# Mutating a minibinder against an antitermination protein

The binder covers a largely helical surface of its target, an antitermination protein, where nonpolar side chains lie among charged ones. It is an 82-residue minibinder that meets this surface mainly with its second and third helices.

Target sequence: MYEVLDRWGAWAAAENSGVDWQPIAAGFKGLLPHGKKSRLQCDDDEGIMIDSCVARLRKYKPEEYELIIAHFVIGISLRTIAKKRKCSDGTIRKKLQAALGFIDAVIYIIHG

Starting binder: NDDDDEEERRMRRRIEAYARSNGANLRERYLRYRKLLYRGIRELAAAPDPSIEKIRRSLDLLGTLTLVYERLVARERRRRAQ

The predicted pose of the binder on its target:
């Protein structure tokens, strides 16, 4: 499930879209991966399907929705997210697993 | 700042107009608008002094866009089934 969202996140971030990301001296610069320029991307059909599942997560669990976007689309490490939320790495991993389980269940219900 | 707020208002108006549209090019427009939103979110996150509030508002617009798309697709399927 993690790898499914990783490919979705790359698609959502448009990492291979041909749009140039300007290098910016940013407060989050240390939070974004530097050595990995491109992840594998899902196709548009899978991307739209995952978008729908993530939107349902937003309705029910808005904090987990923000975690999914922050980690998979923006590329912030789980350790950094834990620091910003002032909780342990273990707490963030538990919340991530709950979000992944929710999305997995929604996919199963829709495509069954 | 004020430029970010104006971009947010422009995107909100764009989503509202999309919600009222007659269903032409629903998928293409969805893909275009969501790419603009994701790009904007990443730019806000990469800014020298990132605003959590602006990022959160943009995430709310992204969720709204997705629900609008689902509603428009469902409406179009019903029209085609007639």
């Amino acid at each position: 499930m993690y790898e499914v969202l990783d490919r979705w996140g790359a698609w959502a971030a448009a990492e291979n879209s041909g749009v140039d990301w300007q290098p910016i001296a940013a407060g989050f610069k240390g939070l974004l991966p530097h050595g990995k320029k491109s992840r594998l991307q899902c196709d548009d059909d899978e991307g739209i399907m995952i978008d729908s599942c993530v939107a349902r997560l937003r309705k029910y669990k808005p904090e987990e929705y923000e975690l999914i976007i922050a980690h998979f689309v923006i590329g912030i490490s789980l350790r950094t997210i834990a620091k910003k939320r002032k909780c342990s790495d273990g707490t963030i991993r538990k919340k991530l697993q709950a979000a992944l389980g929710f999305i997995d269940a929604v996919i199963y219900i829709i495509h069954g | 700042n004020d430029d970010d707020d104006e971009e947010e208002r422009r995107m909100r108006r764009r989503i509202e107009a999309y919600a009222r549209s007659n269903g032409a090019n629903l998928r293409e427009r969805y893909l275009r608008y969501r790419k603009l939103l994701y790009r904007g979110i990443r730019e806000l996150a990469a800014a020298p002094d990132p605003s959590i509030e602006k990022i959160r508002r943009s995430l709310d617009l992204l969720g709204t866009l997705t629900l609008v798309y689902e509603r428009l697709v469902a409406r179009e399927r019903r029209r085609r089934a007639q």

All structures and changes in binding here are computed, not measured. Each candidate is compared with the parent, the best design so far, and only improvements carry forward.

## Candidate 1: glycine 63 to tyrosine

Binder Gly63, in helix 3, only grazes target Arg58 and Tyr65. With tyrosine here, does the binder bind more or less avidly?

Result: Far more avidly, the prediction suggests, and this becomes the parent. Tyr63 rests against target Ala55 and Arg58, probably filling space that glycine leaves empty.

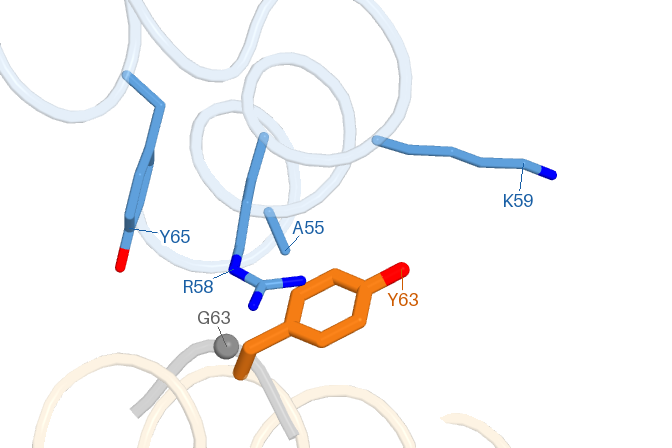
Glycine 63 (gray) to tyrosine (orange), with target Ala55, Arg58, Lys59 and Tyr65 in blue. Throughout, dashed lines are the polar contacts of just the one model drawn; the text counts only contacts that most of the models share.

## Candidate 2: tyrosine 63 to threonine

Binder Tyr63 lies against target Ala55 and Arg58. True or false: threonine here changes binding very little.

Result: False; predicted binding improves, and Thr63 is kept. It touches target Arg58 and hydrogen-bonds to it, so a compact polar group may suit this spot better than a ring.

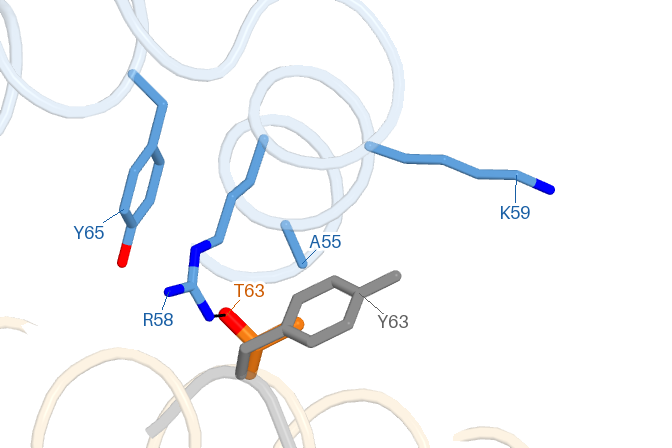
Tyrosine 63 to threonine, with target Ala55, Arg58, Lys59 and Tyr65.

## Candidate 3: alanine 24 to glutamate

Binder Ala24 sits in a loop, without lasting target contact. Would glutamate be preferred over the parent's alanine?

Result: No; neither is predicted to bind better, so the parent stays. Glu24 also finds no partner, which probably explains the tie.

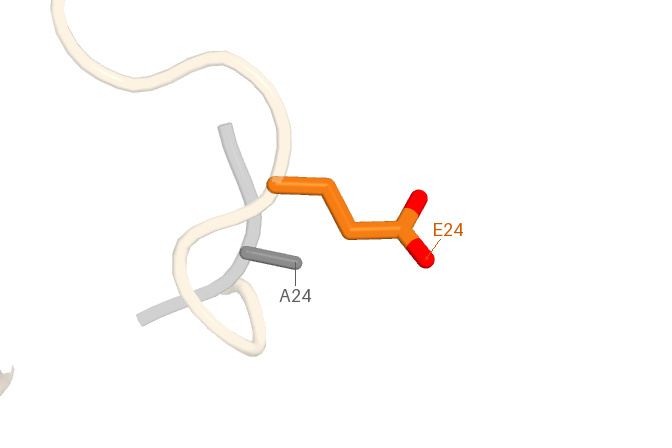
Alanine 24 to glutamate, with no target residue near enough to draw.

## Candidate 4: threonine 66 to arginine

Binder Thr66, in helix 3, sits against target Asp51 and Ala55. Tighter or looser binding with arginine?

Result: Much looser, as modelled. Arg66 adds contact with target Ser52 but forms no salt bridge to Asp51, while binder Tyr69 loses target Ile48. The long side chain may crowd the interface.

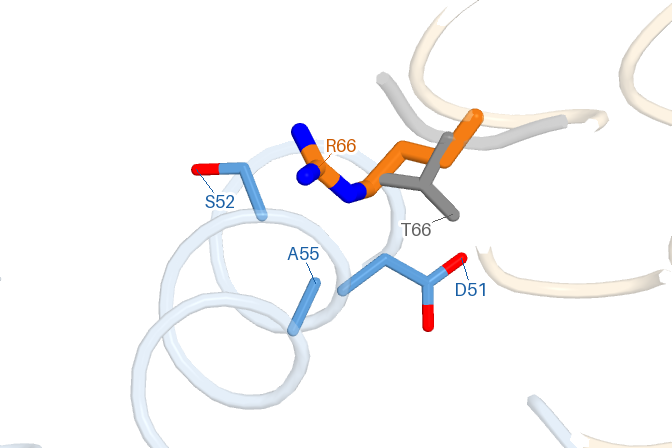
Threonine 66 to arginine, with target Asp51, Ser52 and Ala55.

## Candidate 5: tyrosine 69 to glutamate

In the parent, Tyr69 of helix 3 leans on target Ile48. Does the glutamate variant hold on as well?

Result: No, it is predicted to hold on less well. Glu69 hardly reaches that isoleucine, and a charged group is probably poor cover for a nonpolar one.

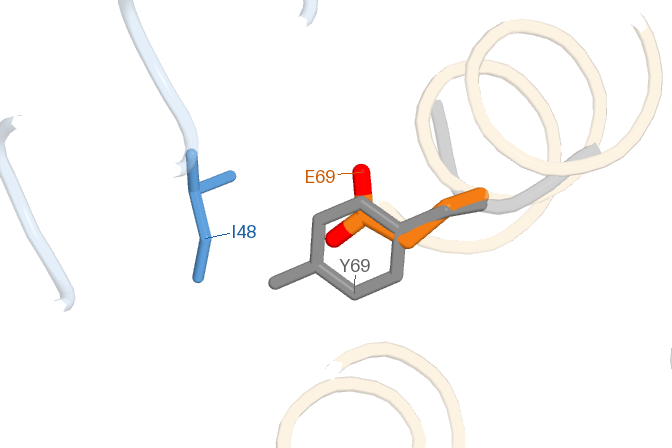
Tyrosine 69 to glutamate, with target Ile48.

## Candidate 6: tyrosine 38 to isoleucine

Binder Tyr38, in helix 2, touches target Ala12 and Val73 and hydrogen-bonds to Asp51. Is binding more or less avid with isoleucine?

Result: Apparently neither; computed binding looks unchanged, and tyrosine stays. Ile38 retains only target Val73, while binder Arg34 picks up target Ala12, perhaps compensating.

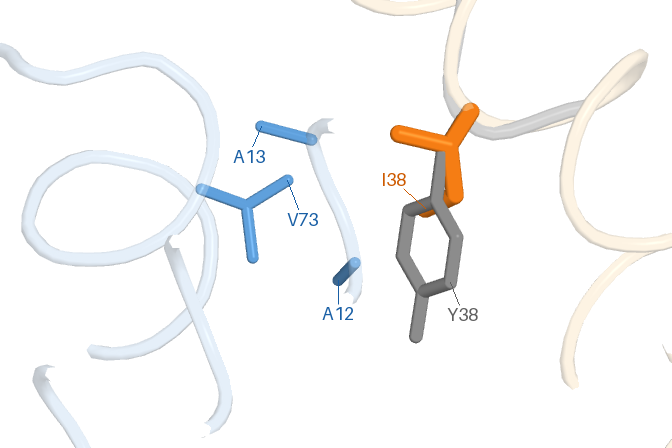
Tyrosine 38 to isoleucine, the old binder overlaid on the new pose, with target Ala12, Ala13 and Val73.

## Candidate 7: threonine 66 to valine

Binder Thr66 contacts target Asp51 and Ala55. True or false: valine makes little difference to binding.

Result: True, in the prediction, so threonine remains. Val66 keeps both contacts and adds target Ser52. The two side chains are similarly shaped, suggesting that size matters more than the hydroxyl.

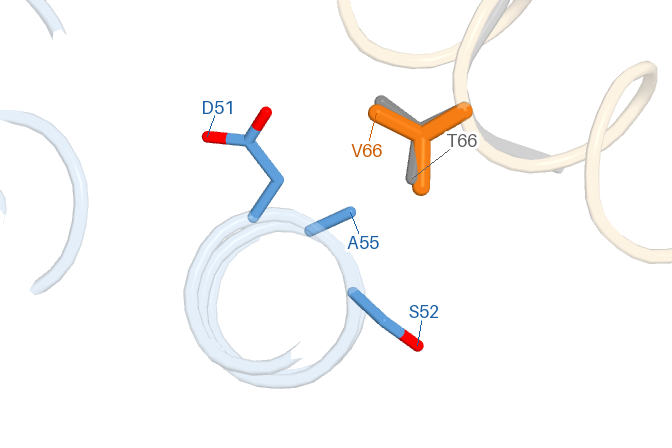
Threonine 66 to valine, with target Asp51, Ser52 and Ala55.

## Candidate 8: aspartate 60 to alanine

Binder Asp60, in helix 3, forms a salt bridge with target Arg58. Would the alanine variant be preferred?

Result: No; expected binding is about equal. Ala60 only brushes the arginine, so the bridge seems to add little, perhaps because water competes for both charges.

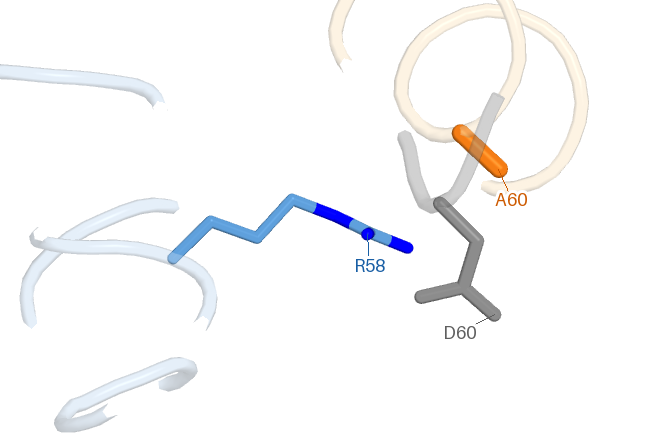
Aspartate 60 to alanine, with target Arg58.

## Candidate 9: isoleucine 41 to lysine

Binder Ile41, in helix 2, nestles against target Ile74. Tighter or looser with lysine?

Result: Far looser, by prediction. Lys41 makes no stable contact, and binder Tyr38 loses its hydrogen bond to target Asp51. Breaking a hydrophobic pairing with a charge is the likely cost.

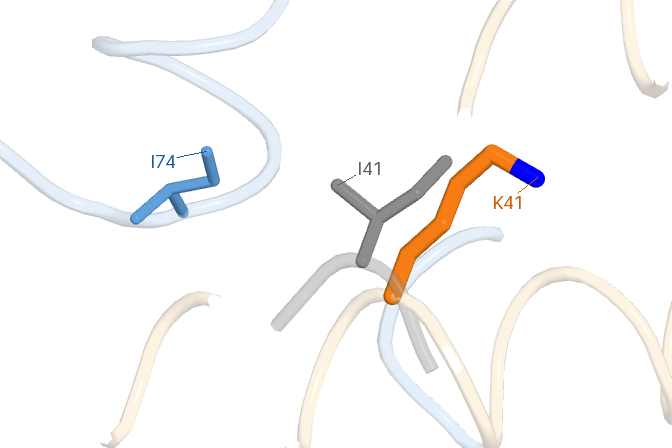
Isoleucine 41 to lysine, with target Ile74.

## Candidate 10: tyrosine 69 to valine

Binder Tyr69 covers target Ile48. Does the binder hold on as well with valine?

Result: No, its modelled hold is much weaker. Val69 has no persistent target contact. Being nonpolar seems insufficient without the length to reach across.

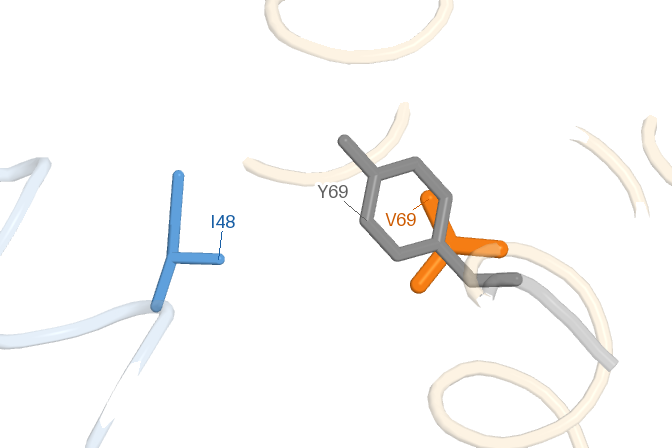
Tyrosine 69 to valine, with target Ile48.

## Candidate 11: aspartate 60 to tyrosine

Binder Asp60 pairs with the charge of target Arg58. Does the tyrosine variant bind more or less avidly?

Result: Neither, the prediction suggests, and the parent stands. Tyr60 lies against the arginine instead of bridging to it. As with alanine, the position appears tolerant.

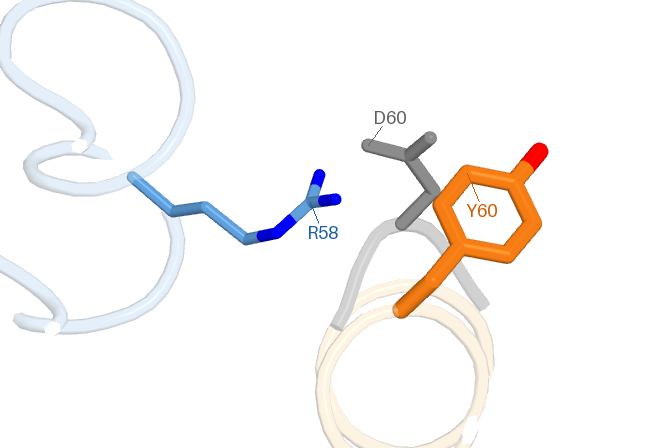
Aspartate 60 to tyrosine, with target Arg58.

## Candidate 12: leucine 59 to aspartate

Binder Leu59, in helix 3, contacts target Tyr65 and Ile69 and has a backbone hydrogen bond with Arg58. True or false: aspartate changes binding very little.

Result: False; predicted binding deteriorates sharply. Asp59 gains a salt bridge to target Arg58 and a hydrogen bond to Tyr65, but leucine's packing disappears, and binder Ile41 loses target Ile74. Polar links apparently cannot repay the lost hydrophobic contact.

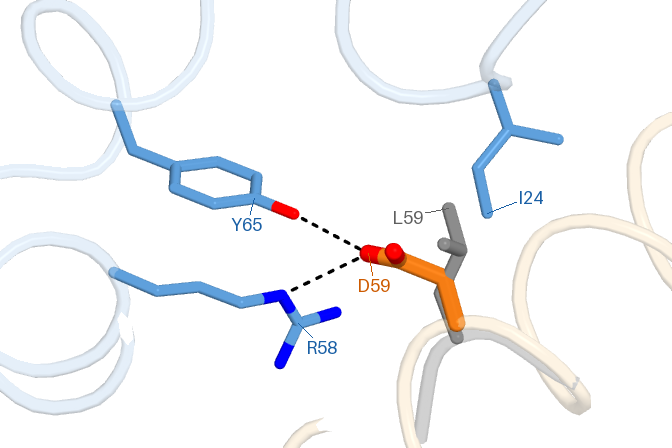
Leucine 59 to aspartate, the old binder overlaid on the new pose, with target Ile24, Arg58 and Tyr65.

## Candidate 13: arginine 27 to valine and arginine 56 to asparagine

Binder Arg27, in helix 2, forms a salt bridge with target Asp45 and touches Ile48. Binder Arg56, in helix 3, bridges to target Glu66. Would the double mutant be preferred?

Result: No, the parent is predicted to bind far better. Both bridges vanish, and the shorter replacements merely skim the target. Either loss, or both, could be responsible.

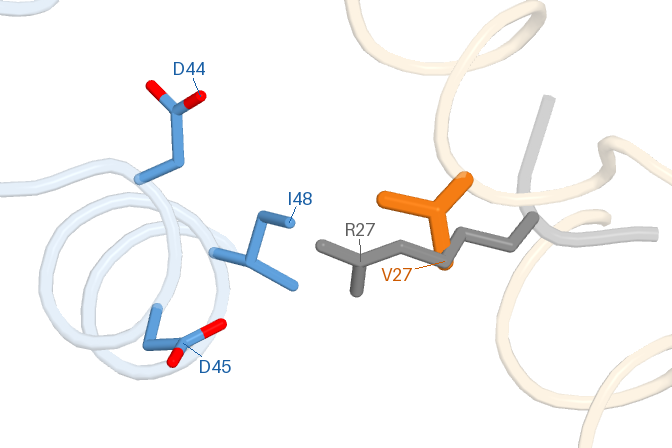
Arginine 27 to valine, with target Asp44, Asp45 and Ile48.

## Candidate 14: arginine 34 to lysine and leucine 67 to phenylalanine

Binder Arg34, in helix 2, touches target Trp11, hydrogen-bonds to its backbone and forms a salt bridge with Asp51. Binder Leu67, in helix 3, has no regular target partner. Tighter or looser after both mutations?

Result: Tighter, as computed, and both carry forward. Lys34 keeps the bridge but leaves target Trp11, while Phe67 settles against target Ala55, Arg56 and Lys59. The ring's added packing is a plausible cause, though neither mutation is tested alone.

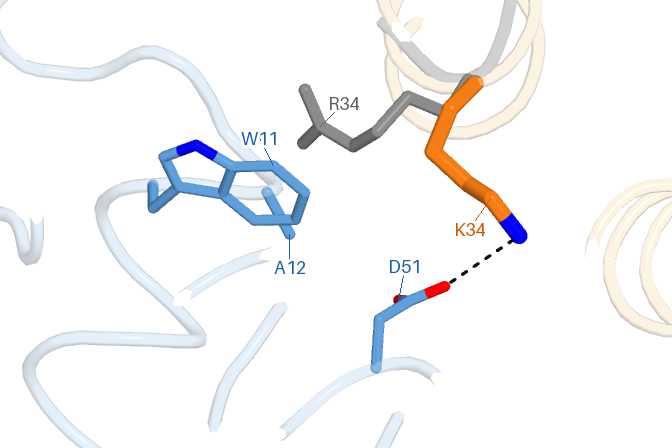
Arginine 34 to lysine, with target Trp11, Ala12 and Asp51.

## Candidate 15: leucine 59 to methionine

Binder Leu59 rests on target Tyr65 and Ile69. Does the methionine variant hold on as well as the new parent?

Result: Yes, about as well in the prediction, so leucine stays. Met59 preserves both contacts and adds target Glu66, though the backbone bond to Arg58 goes. Hydrophobic packing seems to be what counts.

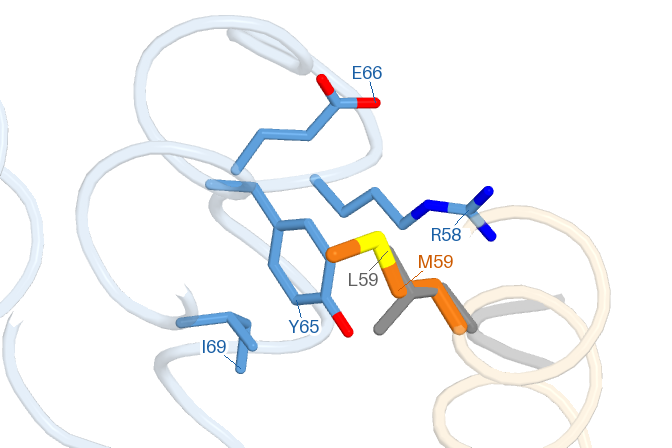
Leucine 59 to methionine, with target Arg58, Tyr65, Glu66 and Ile69.

## Candidate 16: arginine 42 to lysine and arginine 56 to leucine

Binder Arg42, in helix 2, hydrogen-bonds to the backbones of target Ala13 and Val73. Binder Arg56 pairs with target Glu66. Does the double mutant bind more or less avidly?

Result: Less avidly, according to the prediction. Lys42 still touches target Ala13 but makes neither hydrogen bond, and Leu56 cannot form the salt bridge. Both losses may matter; their shares cannot be separated.

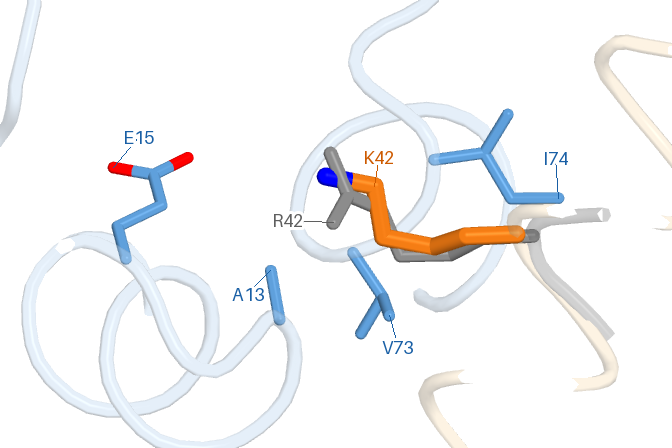
Arginine 42 to lysine, with target Ala13, Glu15, Val73 and Ile74.

## Candidate 17: threonine 66 to leucine

Binder Thr66 now touches only target Ala55. True or false: leucine leaves binding much the same.

Result: False; modelled binding weakens. Leu66 contacts target Asp51 and Ser52 instead, and binder Lys34 loses its salt bridge to that aspartate. As with arginine, extra bulk probably disturbs the neighbours.

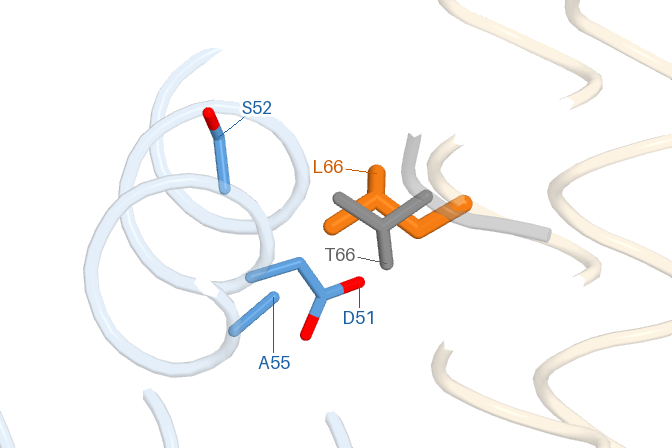
Threonine 66 to leucine, with target Asp51, Ser52 and Ala55.

## What this target wants from a binder

The best design is candidate 14, which carries glycine 63 to threonine, arginine 34 to lysine and leucine 67 to phenylalanine. It is predicted to bind far better than the starting design, with a confidently modelled interface.

Final binder: NDDDDEEERRMRRRIEAYARSNGANLRERYLRYKKLLYRGIRELAAAPDPSIEKIRRSLDLLTTLTFVYERLVARERRRRAQ

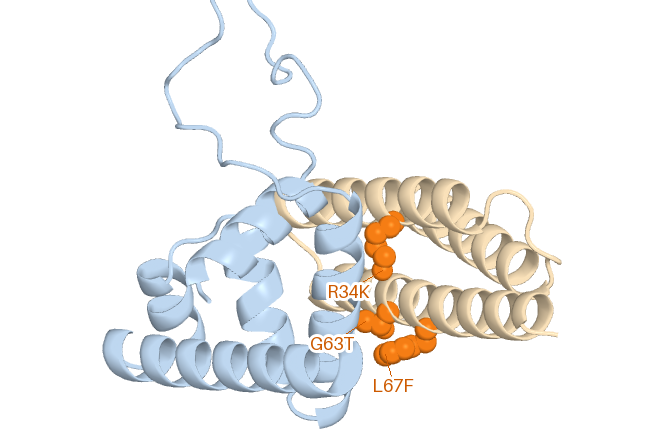
The final complex, with the target pale blue, the binder pale orange and the mutated side chains as orange spheres.

The predictions favor hydrophobic anchors on the binder: isoleucine at 41 against target Ile74, and leucine or methionine at 59 against target Tyr65 and Ile69. Tyrosine is preferred at binder position 69, although its contact with target Ile48 is absent from the final model.

They also favor threonine at binder position 63, bonding to target Arg58, a compact threonine or valine at 66, and Lys34 together with Phe67. Binder arginines 27, 42 and 56 look worth keeping for their salt bridges or backbone hydrogen bonds, though that evidence comes from paired mutations. Binder positions 24, 38 and 60 tolerate the replacements tried.

The predictions argue against lysine at 41, aspartate at 59, shorter side chains at 69, bulk at 66 and a bare glycine at 63.